# Supplementary Note: Sequence Variants of a Minibinder Against the XRCC1 BRCT Domain

The target was the BRCT domain of the DNA repair protein XRCC1 from *Rattus norvegicus*, and the binder was an 86-residue minibinder.

Target sequence: ELPDFFQGKHFFLYGEFPGDERRKLIRYVTAFNGELEDYMSDRVQFVITAQEWDPNFEEALMENPSLAFVRPRWIYSCNEKQKLLPHQLYGV

Starting binder sequence: QRPLTLKEQVEFAKRSMKVMKNIDPEVYEEYKKELEKYYKELKKMLKEGNASEKEYQKVFRKFKNVYRKAIYKATEVEEAEEAANQ

Predicted complex (target, then binder):
């Protein structure tokens, strides 16, 4: 039975991703029962990005201080370990 | 922000099956019977109009569980092929 450790978690994939990484991230988030947002709604909890810190992140954080900006490696590592890992270790 | 209606769940299921067929037709064939079973149950509930929210949410959850497994399987296949080609 497939783990659902992203249940109840809302993700937004920000910016450009190398190669086919955006597609893989979508599939892993979906596979582990996470929710993908089409835009930066107030439901978003995790902004996944391969980009460097960006002034838009500061603006978004001022509007929603609980946002987490996290590297794609977090999602890949959760898959590799088949469990939810602390996202704080993968912060932007 | 609101939960999906039964009609939206039927549309989601239909789209999901098309996506799966495009991603990996062989994996789609592996999960097709289960996906179609729950999709047809949802369509029947929509047509008849008698299903409670609890009833159609249960069927939709079963559809989603199969879809998640299919997506993961297709991702595993793709990763294995990429590794073999390196």
């Amino acid at each position: 039975e497939l783990p659902d450790f992203f249940q109840g978690k809302h993700f937004f994939l920000y910016g450009e991703f190398p190669g086919d990484e955006r597609r893989k991230l979508i599939r892993y988030v979906t596979a582990f029962n996470g929710e993908l947002e089409d835009y930066m709604s107030d439901r978003v909890q995790f902004v996944i990005t391969a980009q460097e810190w960006d002034p838009n992140f500061e603006e978004a954080l001022m509007e929603n201080p609980s946002l987490a900006f996290v590297r794609p490696r977090w999602i890949y590592s959760c898959n590799e370990k088949q469990k939810l890992l602390p996202h704080q270790l993968y912060g932007v | 922000q609101r939960p999906l209606t039964l009609k939206e769940q039927v549309e989601f299921a239909k789209r999901s099956m098309k996506v799966m067929k495009n991603i990996d037709p062989e994996v789609y064939e592996e999960y097709k019977k289960e996906l179609e079973k729950y999709y047809k149950e949802l369509k029947k509930m929509l047509k008849e109009g008698n299903a409670s929210e609890k009833e159609y949410q249960k069927v939709f959850r079963k559809f989603k569980n199969v879809y998640r497994k299919a997506i993961y399987k297709a991702t595993e296949v793709e990763e294995a092929e990429e590794a073999a080609n390196q």

Nothing described here was measured in the laboratory; the structures and the binding effects alike are computational predictions.

## Asp24 to Pro

If Asp24 of the starting binder was replaced by Pro, binding to the target was predicted to improve. Residue 24 lay in a loop and had no lasting contact with the target before or after the mutation, so any effect was indirect. Elsewhere, binder Lys64 gained a hydrogen bond to target Asn33 and a salt bridge with target Glu35, while binder Glu78 no longer sat close to the like-charged target Asp20. Proline is more rigid than aspartate and carries no charge, which may have favored this arrangement, although the contacts do not show how. Pro24 was carried forward into the working design.

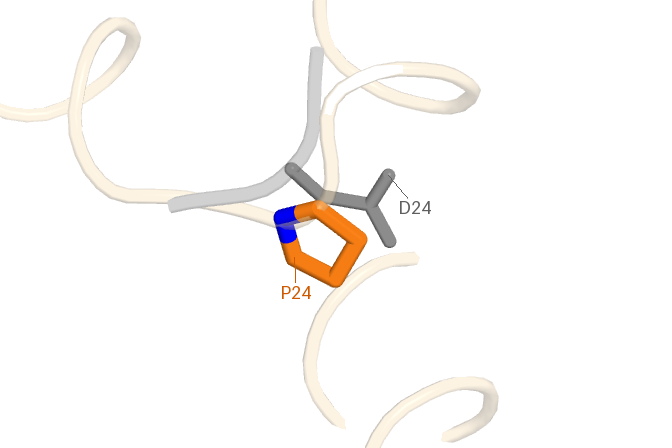
Close-up of the Asp24 to Pro mutation, with the old side chain in gray and the new one in orange; no target residue, which would be blue, is close enough to be drawn. Only one of the repeated predictions is pictured each time, with dashes for its possible hydrogen bonds; some don't hold up in repeat predictions, and the text doesn't count them.

## Ile23 to His

Binding was evaluated for Ile23 to His, which was predicted to hurt binding severely. Residue 23 was the loop position just before Pro24, and its isoleucine made only slight contact with target Arg27. Histidine formed a hydrogen bond to that same arginine, yet binder Lys64 lost both its hydrogen bond to target Asn33 and its salt bridge with target Glu35. The new polar contact probably did not make up for those losses. The working design kept Ile23.

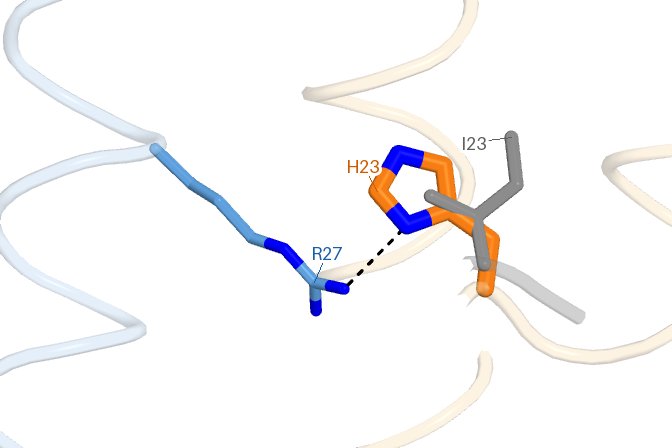
Close-up of the Ile23 to His mutation, with target Arg27.

## Met17 to Phe with Ile71 to Leu

Met17 to Phe together with Ile71 to Leu, on the target: probable impairment, by computation. Met17, in helix 1, did not touch the target, and neither did its phenylalanine replacement. In helix 3, Ile71 packed against target Arg27, and Leu71 reached target Thr30 as well. Binder Gln1 gained a hydrogen bond to target His10, and the backbone of binder Asn22 gained one to target Arg27. Against these gains, binder Tyr72 lost its hydrogen bond to target Gln82, which may have contributed to the decline. The pair alone could not show which mutation was responsible. Neither was retained.

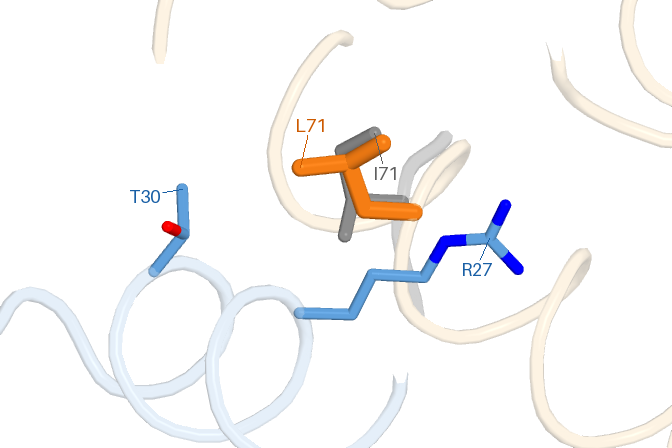
Close-up of the Ile71 to Leu mutation, with target Arg27 and Thr30.

## Phe12 to Tyr with Thr75 to Val

Binding verdict for Phe12 to Tyr and Thr75 to Val in the binder: improved, as modelled. In helix 1, Phe12 had made no contact, whereas Tyr12 lightly touched target Thr30 and Glu35. In helix 3, Thr75 had packed against target Tyr28; Val75 kept that contact and added target Arg27. Valine is more hydrophobic than threonine, so it may have suited the ring of Tyr28 better. Because the two mutations were introduced together, the gain cannot be assigned to either one. Both Tyr12 and Val75 entered the working design, alongside Pro24.

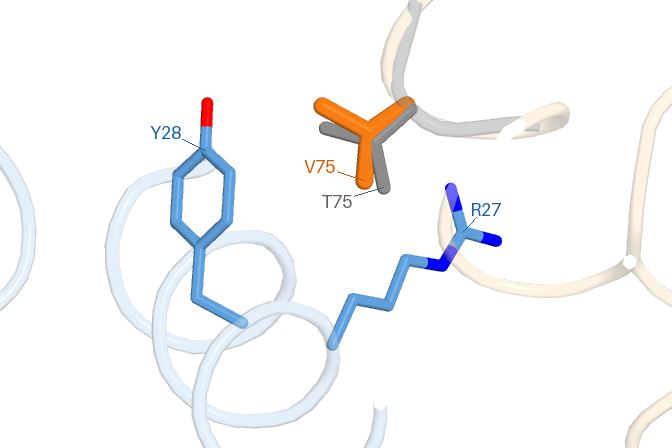
Close-up of the Thr75 to Val mutation, with target Arg27 and Tyr28.

## Val66 to Pro

The Val66 to Pro form of the binder was predicted to grip the target just as tightly. Residue 66 belonged to helix 3 but made no lasting contact with the target, either as valine or as proline. That agrees with the absence of a direct effect. Proline is usually a poor fit within a helix, however, and the contacts say nothing about what it would cost the fold. Val66 stayed in the working design.

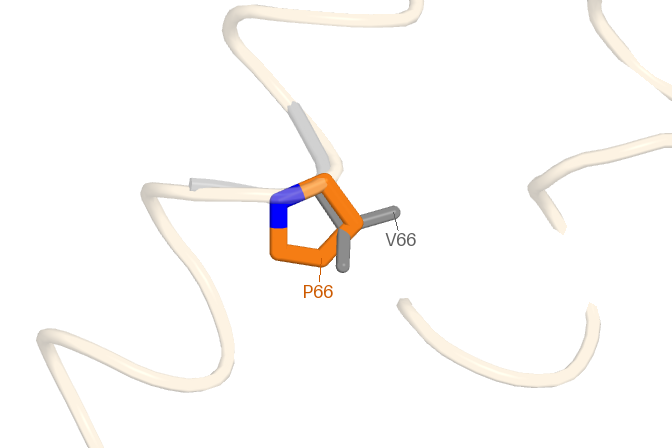
Close-up of the Val66 to Pro mutation; no target residue is close enough to be drawn.

## Gln1 to Ser

Effect on affinity of Gln1 to Ser: none expected, according to the prediction. Gln1, in the loop at the start of the binder, packed against target His10. The shorter serine made only light contact with target His10 and Arg43. Losing part of this packing without a predicted penalty suggests that the glutamine contributed little. The working design retained Gln1.

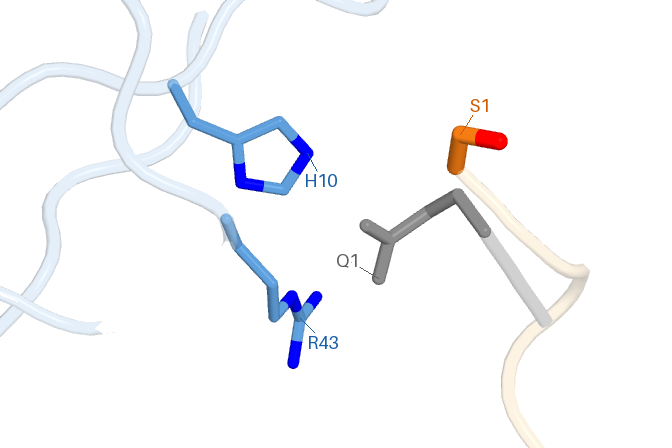
Close-up of the Gln1 to Ser mutation, with target His10 and Arg43.

## Arg68 to Leu

If Arg68 was changed to Leu, binding to the target was predicted to weaken greatly. Arg68, in helix 3, packed against target Leu2, Ala31 and Asn33, and its side chain formed hydrogen bonds to the backbone of target Pro3 and Ala31. Leu68 packed against Thr30, Ala31 and Asn33 but made none of those hydrogen bonds, as expected of a purely hydrophobic side chain. Binder Lys64 also lost its salt bridge with target Glu35, and binder Tyr72 its hydrogen bond to target Gln82. New contacts from binder Asn65 to target Glu1, and from binder Glu78 to target Arg23, did not offset the predicted loss. Arg68 was kept.

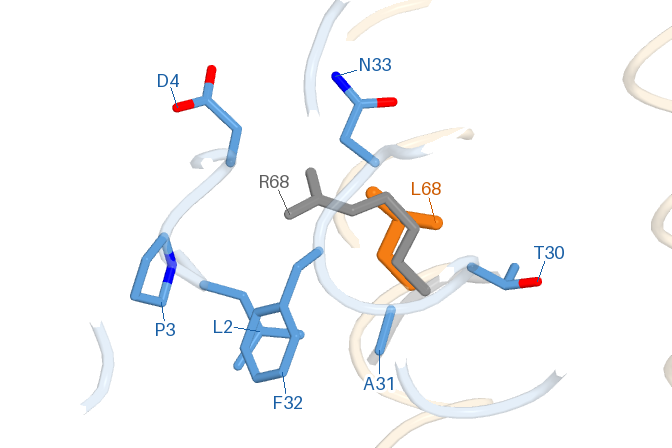
Close-up of the Arg68 to Leu mutation, with target Leu2, Pro3, Asp4, Thr30, Ala31, Phe32 and Asn33.

## Ile71 to Leu

Binding was evaluated for Ile71 to Leu on its own, which was predicted neither to help nor to hurt. Ile71 packed against target Arg27; Leu71 did the same and also reached target Thr30. Elsewhere, binder Glu79 lost a hydrogen bond to target Tyr28. The two side chains are similar in size and hydrophobicity, which probably explains the even result. It also makes Met17 to Phe the likelier source of the earlier pair's decline, though that pair was tested without Tyr12 and Val75. Ile71 remained in the working design.

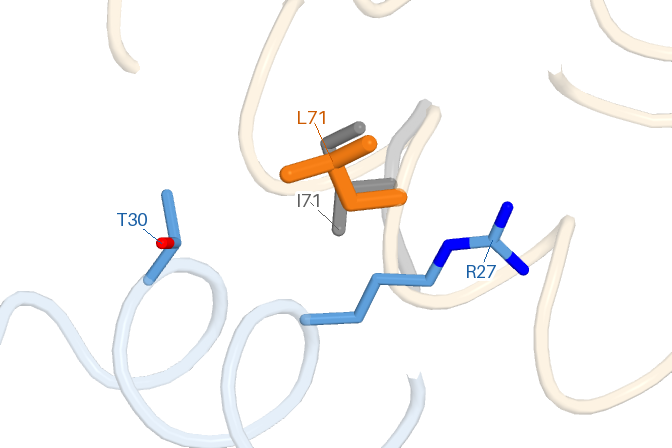
Close-up of the Ile71 to Leu mutation, tested alone, with target Arg27 and Thr30.

## Arg68 to Lys

Arg68 to Lys on the target: probable impairment, and a large one by prediction. Lysine kept the positive charge, packed against target Ala31 and formed a hydrogen bond to target Asn33. It did not reproduce arginine's hydrogen bonds to the backbone of target Pro3 and Ala31, and its packing on target Leu2 was gone. Binder Lys64 and Tyr72 again lost their contacts with target Glu35 and Gln82, while binder Glu78 and Glu82 gained contacts with target Arg23. Positive charge alone therefore appeared insufficient at this position. The working design was unchanged.

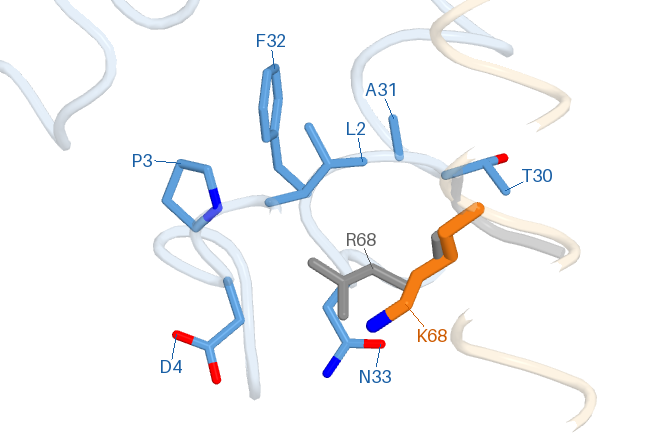
Close-up of the Arg68 to Lys mutation, with target Leu2, Pro3, Asp4, Thr30, Ala31, Phe32 and Asn33.

## Gln1 to Ser with Lys69 to Glu

Binding verdict for Gln1 to Ser and Lys69 to Glu in the binder: steady, as computed. This time Ser1 both packed against target His10 and formed a hydrogen bond to it. In helix 3, Lys69 had packed against target Leu2, whereas Glu69 only grazed target Glu1 and Leu2. Even a reversal of charge at residue 69 brought no predicted change in the pair, which suggests that its charge mattered little, although opposing effects could have cancelled. Neither mutation was adopted.

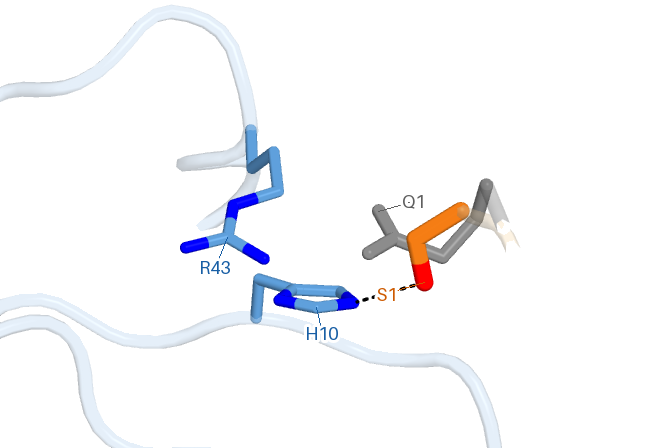
Close-up of the Gln1 to Ser mutation from the paired variant, with target His10 and Arg43.

## Thr5 to Ser

The Thr5 to Ser form of the binder was predicted to grip the target just as tightly. Residue 5 lay in a loop near the start of the binder and touched nothing on the target in either form. Serine keeps the hydroxyl group of threonine and is only slightly smaller, so the change was mild as well as remote. Thr5 was retained.

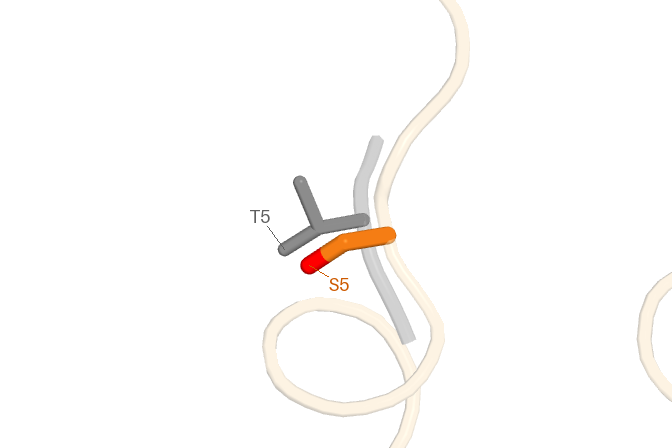
Close-up of the Thr5 to Ser mutation; no target residue is close enough to be drawn.

## Lys64 to Ile

Effect on affinity of Lys64 to Ile: detrimental, according to the prediction. Lys64, in helix 3, formed a hydrogen bond to target Asn33 and a salt bridge with target Glu35. Isoleucine, which is uncharged and nonpolar, could make neither interaction and only brushed against Asn33. A new hydrogen bond from the backbone of binder Asn22 to target Arg27 did not prevent the predicted decline. Loss of the polar contacts is the likely reason, and Lys64 was kept.

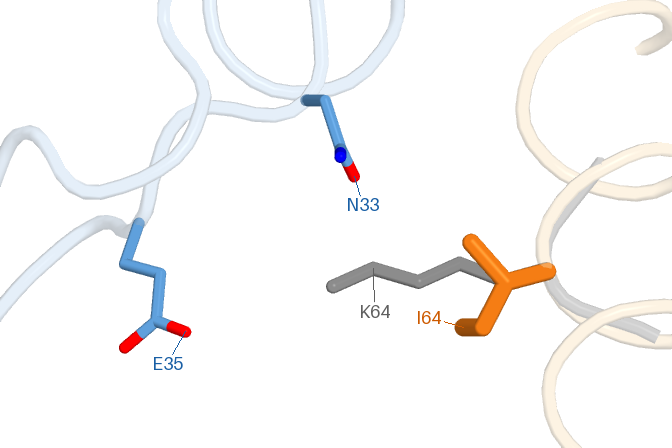
Close-up of the Lys64 to Ile mutation, with target Asn33 and Glu35.

## Glu78 to Asp

If Glu78 was shortened to Asp, binding to the target was predicted to stay about the same. Glu78, in helix 3, formed salt bridges with target Arg23 and Arg27, and Asp78 preserved both. The two residues carry the same negative charge, which was probably what these arginines required. The working design kept Glu78.

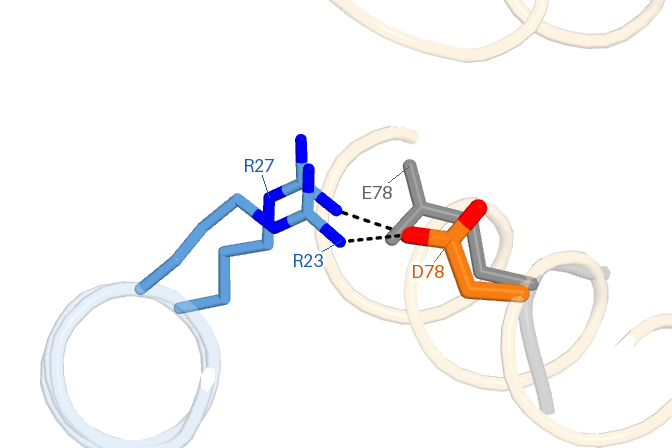
Close-up of the Glu78 to Asp mutation, with target Arg23 and Arg27.

## Ile23 to Val with Lys69 to Glu

Binding was evaluated for Ile23 to Val together with Lys69 to Glu, which was predicted neither to help nor to hurt. Val23 touched target Arg27 as lightly as Ile23 had, and Glu69 packed against target Leu2 as Lys69 had. With both contacts preserved, an even outcome was plausible. Valine, like isoleucine, is small and hydrophobic, in contrast to the histidine tested earlier at residue 23. Neither mutation was carried forward.

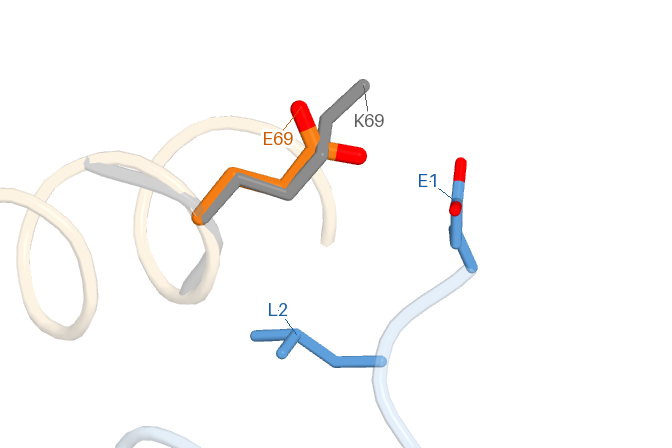
Close-up of the Lys69 to Glu mutation from the paired variant, with target Glu1 and Leu2.

## Lys14 to Asp with Ile71 to Leu

Lys14 to Asp and Ile71 to Leu on the target: probable wash, by computation. Residue 14, in helix 1, had no lasting target contact as either lysine or aspartate. Leu71 again packed against target Arg27 and Thr30, and binder Val75 gained packing against target Lys24. Leucine alone had also been predicted neutral, so the charge reversal at residue 14 probably had little effect at this distance from the target. The working design stayed as it was.

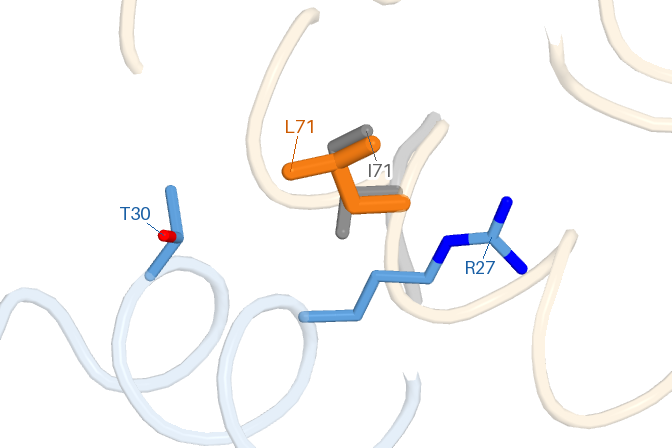
Close-up of the Ile71 to Leu mutation from the variant that also carried Lys14 to Asp, with target Arg27 and Thr30.

## Tyr12 to Arg with Tyr72 to Val

Binding verdict for Tyr12 to Arg and Tyr72 to Val in the binder: much worsened, as modelled. Arg12 formed salt bridges with target Glu35 and Glu37 but came close to the like-charged target Arg43. Tyr72, in helix 3, had packed against target Leu2, Tyr28, Ala31, Phe32 and Asn79, with hydrogen bonds to Asn79 and Gln82. Val72 retained only Leu2 and Ala31. The binder also shifted on the target, and Lys64 lost its hydrogen bond to target Asn33. Loss of the large aromatic side chain probably contributed, but this pair could not separate the two mutations. Both tyrosines were kept.

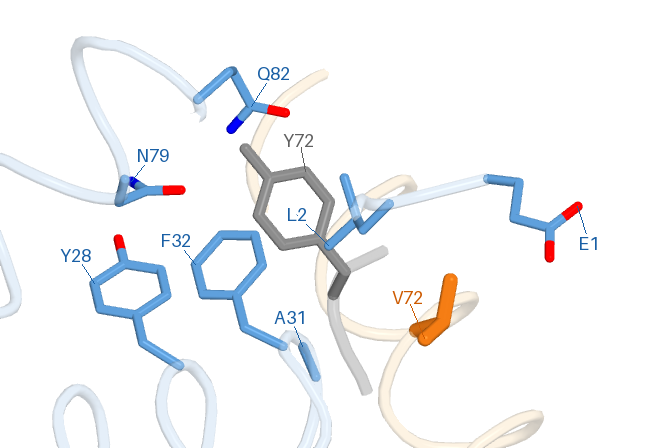
Close-up of the Tyr72 to Val mutation, with target Glu1, Leu2, Tyr28, Ala31, Phe32, Asn79 and Gln82.

## Arg68 to Ser

The Arg68 to Ser form of the binder was predicted to grip the target far less tightly. Serine still formed a hydrogen bond to the backbone of target Ala31 and packed against that residue, but the hydrogen bond to the backbone of target Pro3 and the packing on Leu2 and Asn33 disappeared. Binder Lys64 lost its contacts with target Asn33 and Glu35, and binder Tyr72 its hydrogen bond to target Gln82. Serine is probably too small to cover the surface that arginine did. Arg68 remained in place.

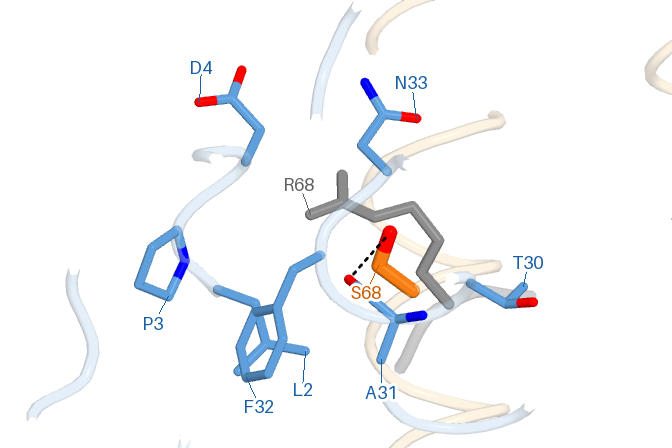
Close-up of the Arg68 to Ser mutation, with target Leu2, Pro3, Asp4, Thr30, Ala31, Phe32 and Asn33.

## Arg15 to Lys

Effect on affinity of Arg15 to Lys: none expected, according to the prediction. Residue 15, in helix 1, had no lasting contact with the target in either form, and the mutation preserved its positive charge. Both facts fit the neutral result. Arg15 was retained.

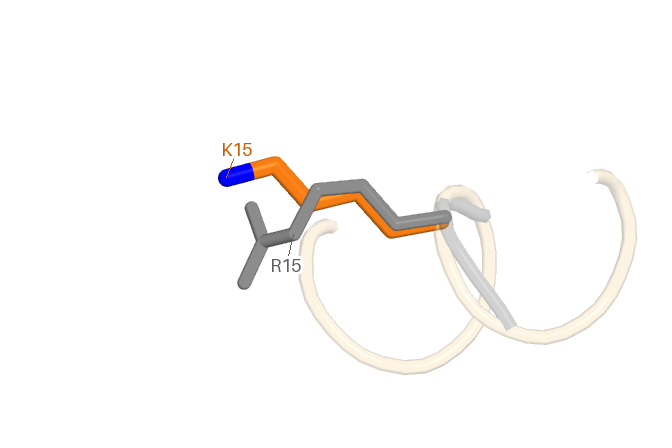
Close-up of the Arg15 to Lys mutation; no target residue is close enough to be drawn.

## Tyr72 to Phe

If Tyr72 was changed to Phe, binding to the target was predicted to weaken greatly. Phenylalanine kept the aromatic ring and still packed against target Leu2, Ala31 and Phe32. It lacks tyrosine's hydroxyl group, and the hydrogen bonds to target Asn79 and Gln82 were lost, along with the packing on Tyr28 and Asn79. Those polar contacts were therefore probably important. Tyr72 was kept.

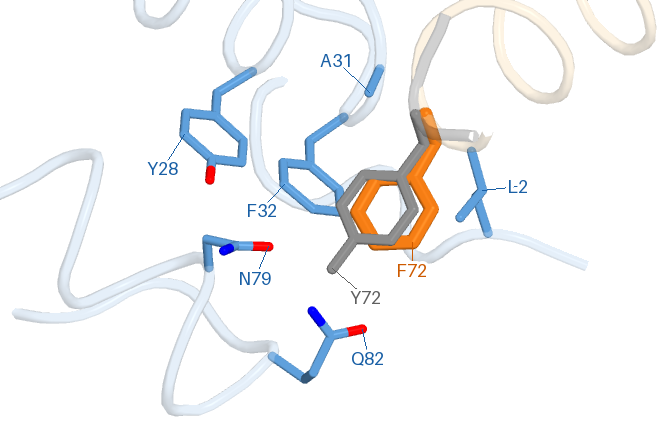
Close-up of the Tyr72 to Phe mutation, with target Leu2, Tyr28, Ala31, Phe32, Asn79 and Gln82.

## Best design and what the target favors

The best design carried three mutations relative to the starting binder: Phe12 to Tyr, Asp24 to Pro and Thr75 to Val. It was predicted to bind far better than the starting design.

Final binder sequence: QRPLTLKEQVEYAKRSMKVMKNIPPEVYEEYKKELEKYYKELKKMLKEGNASEKEYQKVFRKFKNVYRKAIYKAVEVEEAEEAANQ

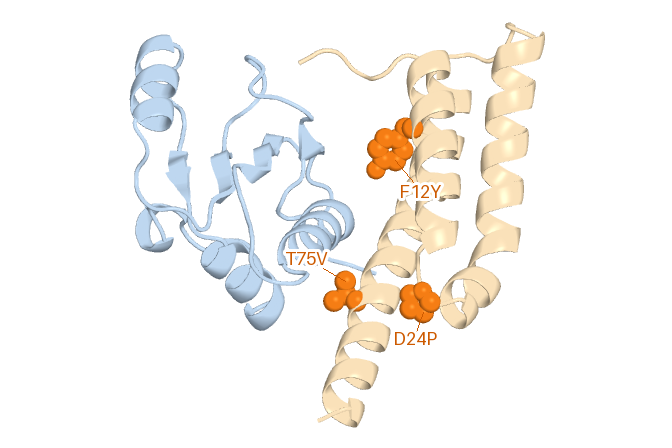
The whole final complex, with the target in pale blue, the binder in pale orange, and the side chains that differ from the start shown as orange spheres.

The predictions favor a binder that meets this surface mainly through helix 3. Tyr72 and Arg68 appeared most demanding. Position 72 favored an aromatic side chain that also carries a hydroxyl group, able to pack against target Leu2, Ala31 and Phe32 while bonding to Asn79 and Gln82; phenylalanine alone was not enough. Position 68 favored arginine specifically. Leucine, lysine and serine were all predicted to be far worse, and none kept both hydrogen bonds to the backbone of target Pro3 and Ala31.

Position 64 favored a positively charged side chain facing target Asn33 and Glu35, on the evidence of a single replacement. Position 78 favored a negative charge facing target Arg23 and Arg27, and either acidic residue served. Position 71 accepted isoleucine or leucine against Arg27. Valine at position 75 and tyrosine at position 12 were favored as a pair, with their separate contributions unresolved.

In the loop, proline at position 24 was favored despite touching nothing on the target. Position 23 was best left small and hydrophobic: histidine was strongly disfavored, while valine was tolerated alongside a second mutation. Positions 1 and 69 appeared permissive, the latter judged only from paired variants. Positions 5, 15 and 66 also tolerated the single changes tested.

The main things to avoid, by these predictions, are trimming or simplifying Tyr72 and Arg68, and replacing Lys64 with a nonpolar residue. Phenylalanine at position 17 also looks unpromising, though that rests on an indirect comparison. A new contact did not guarantee a gain: His23 bonded to target Arg27 and was still predicted to bind far worse.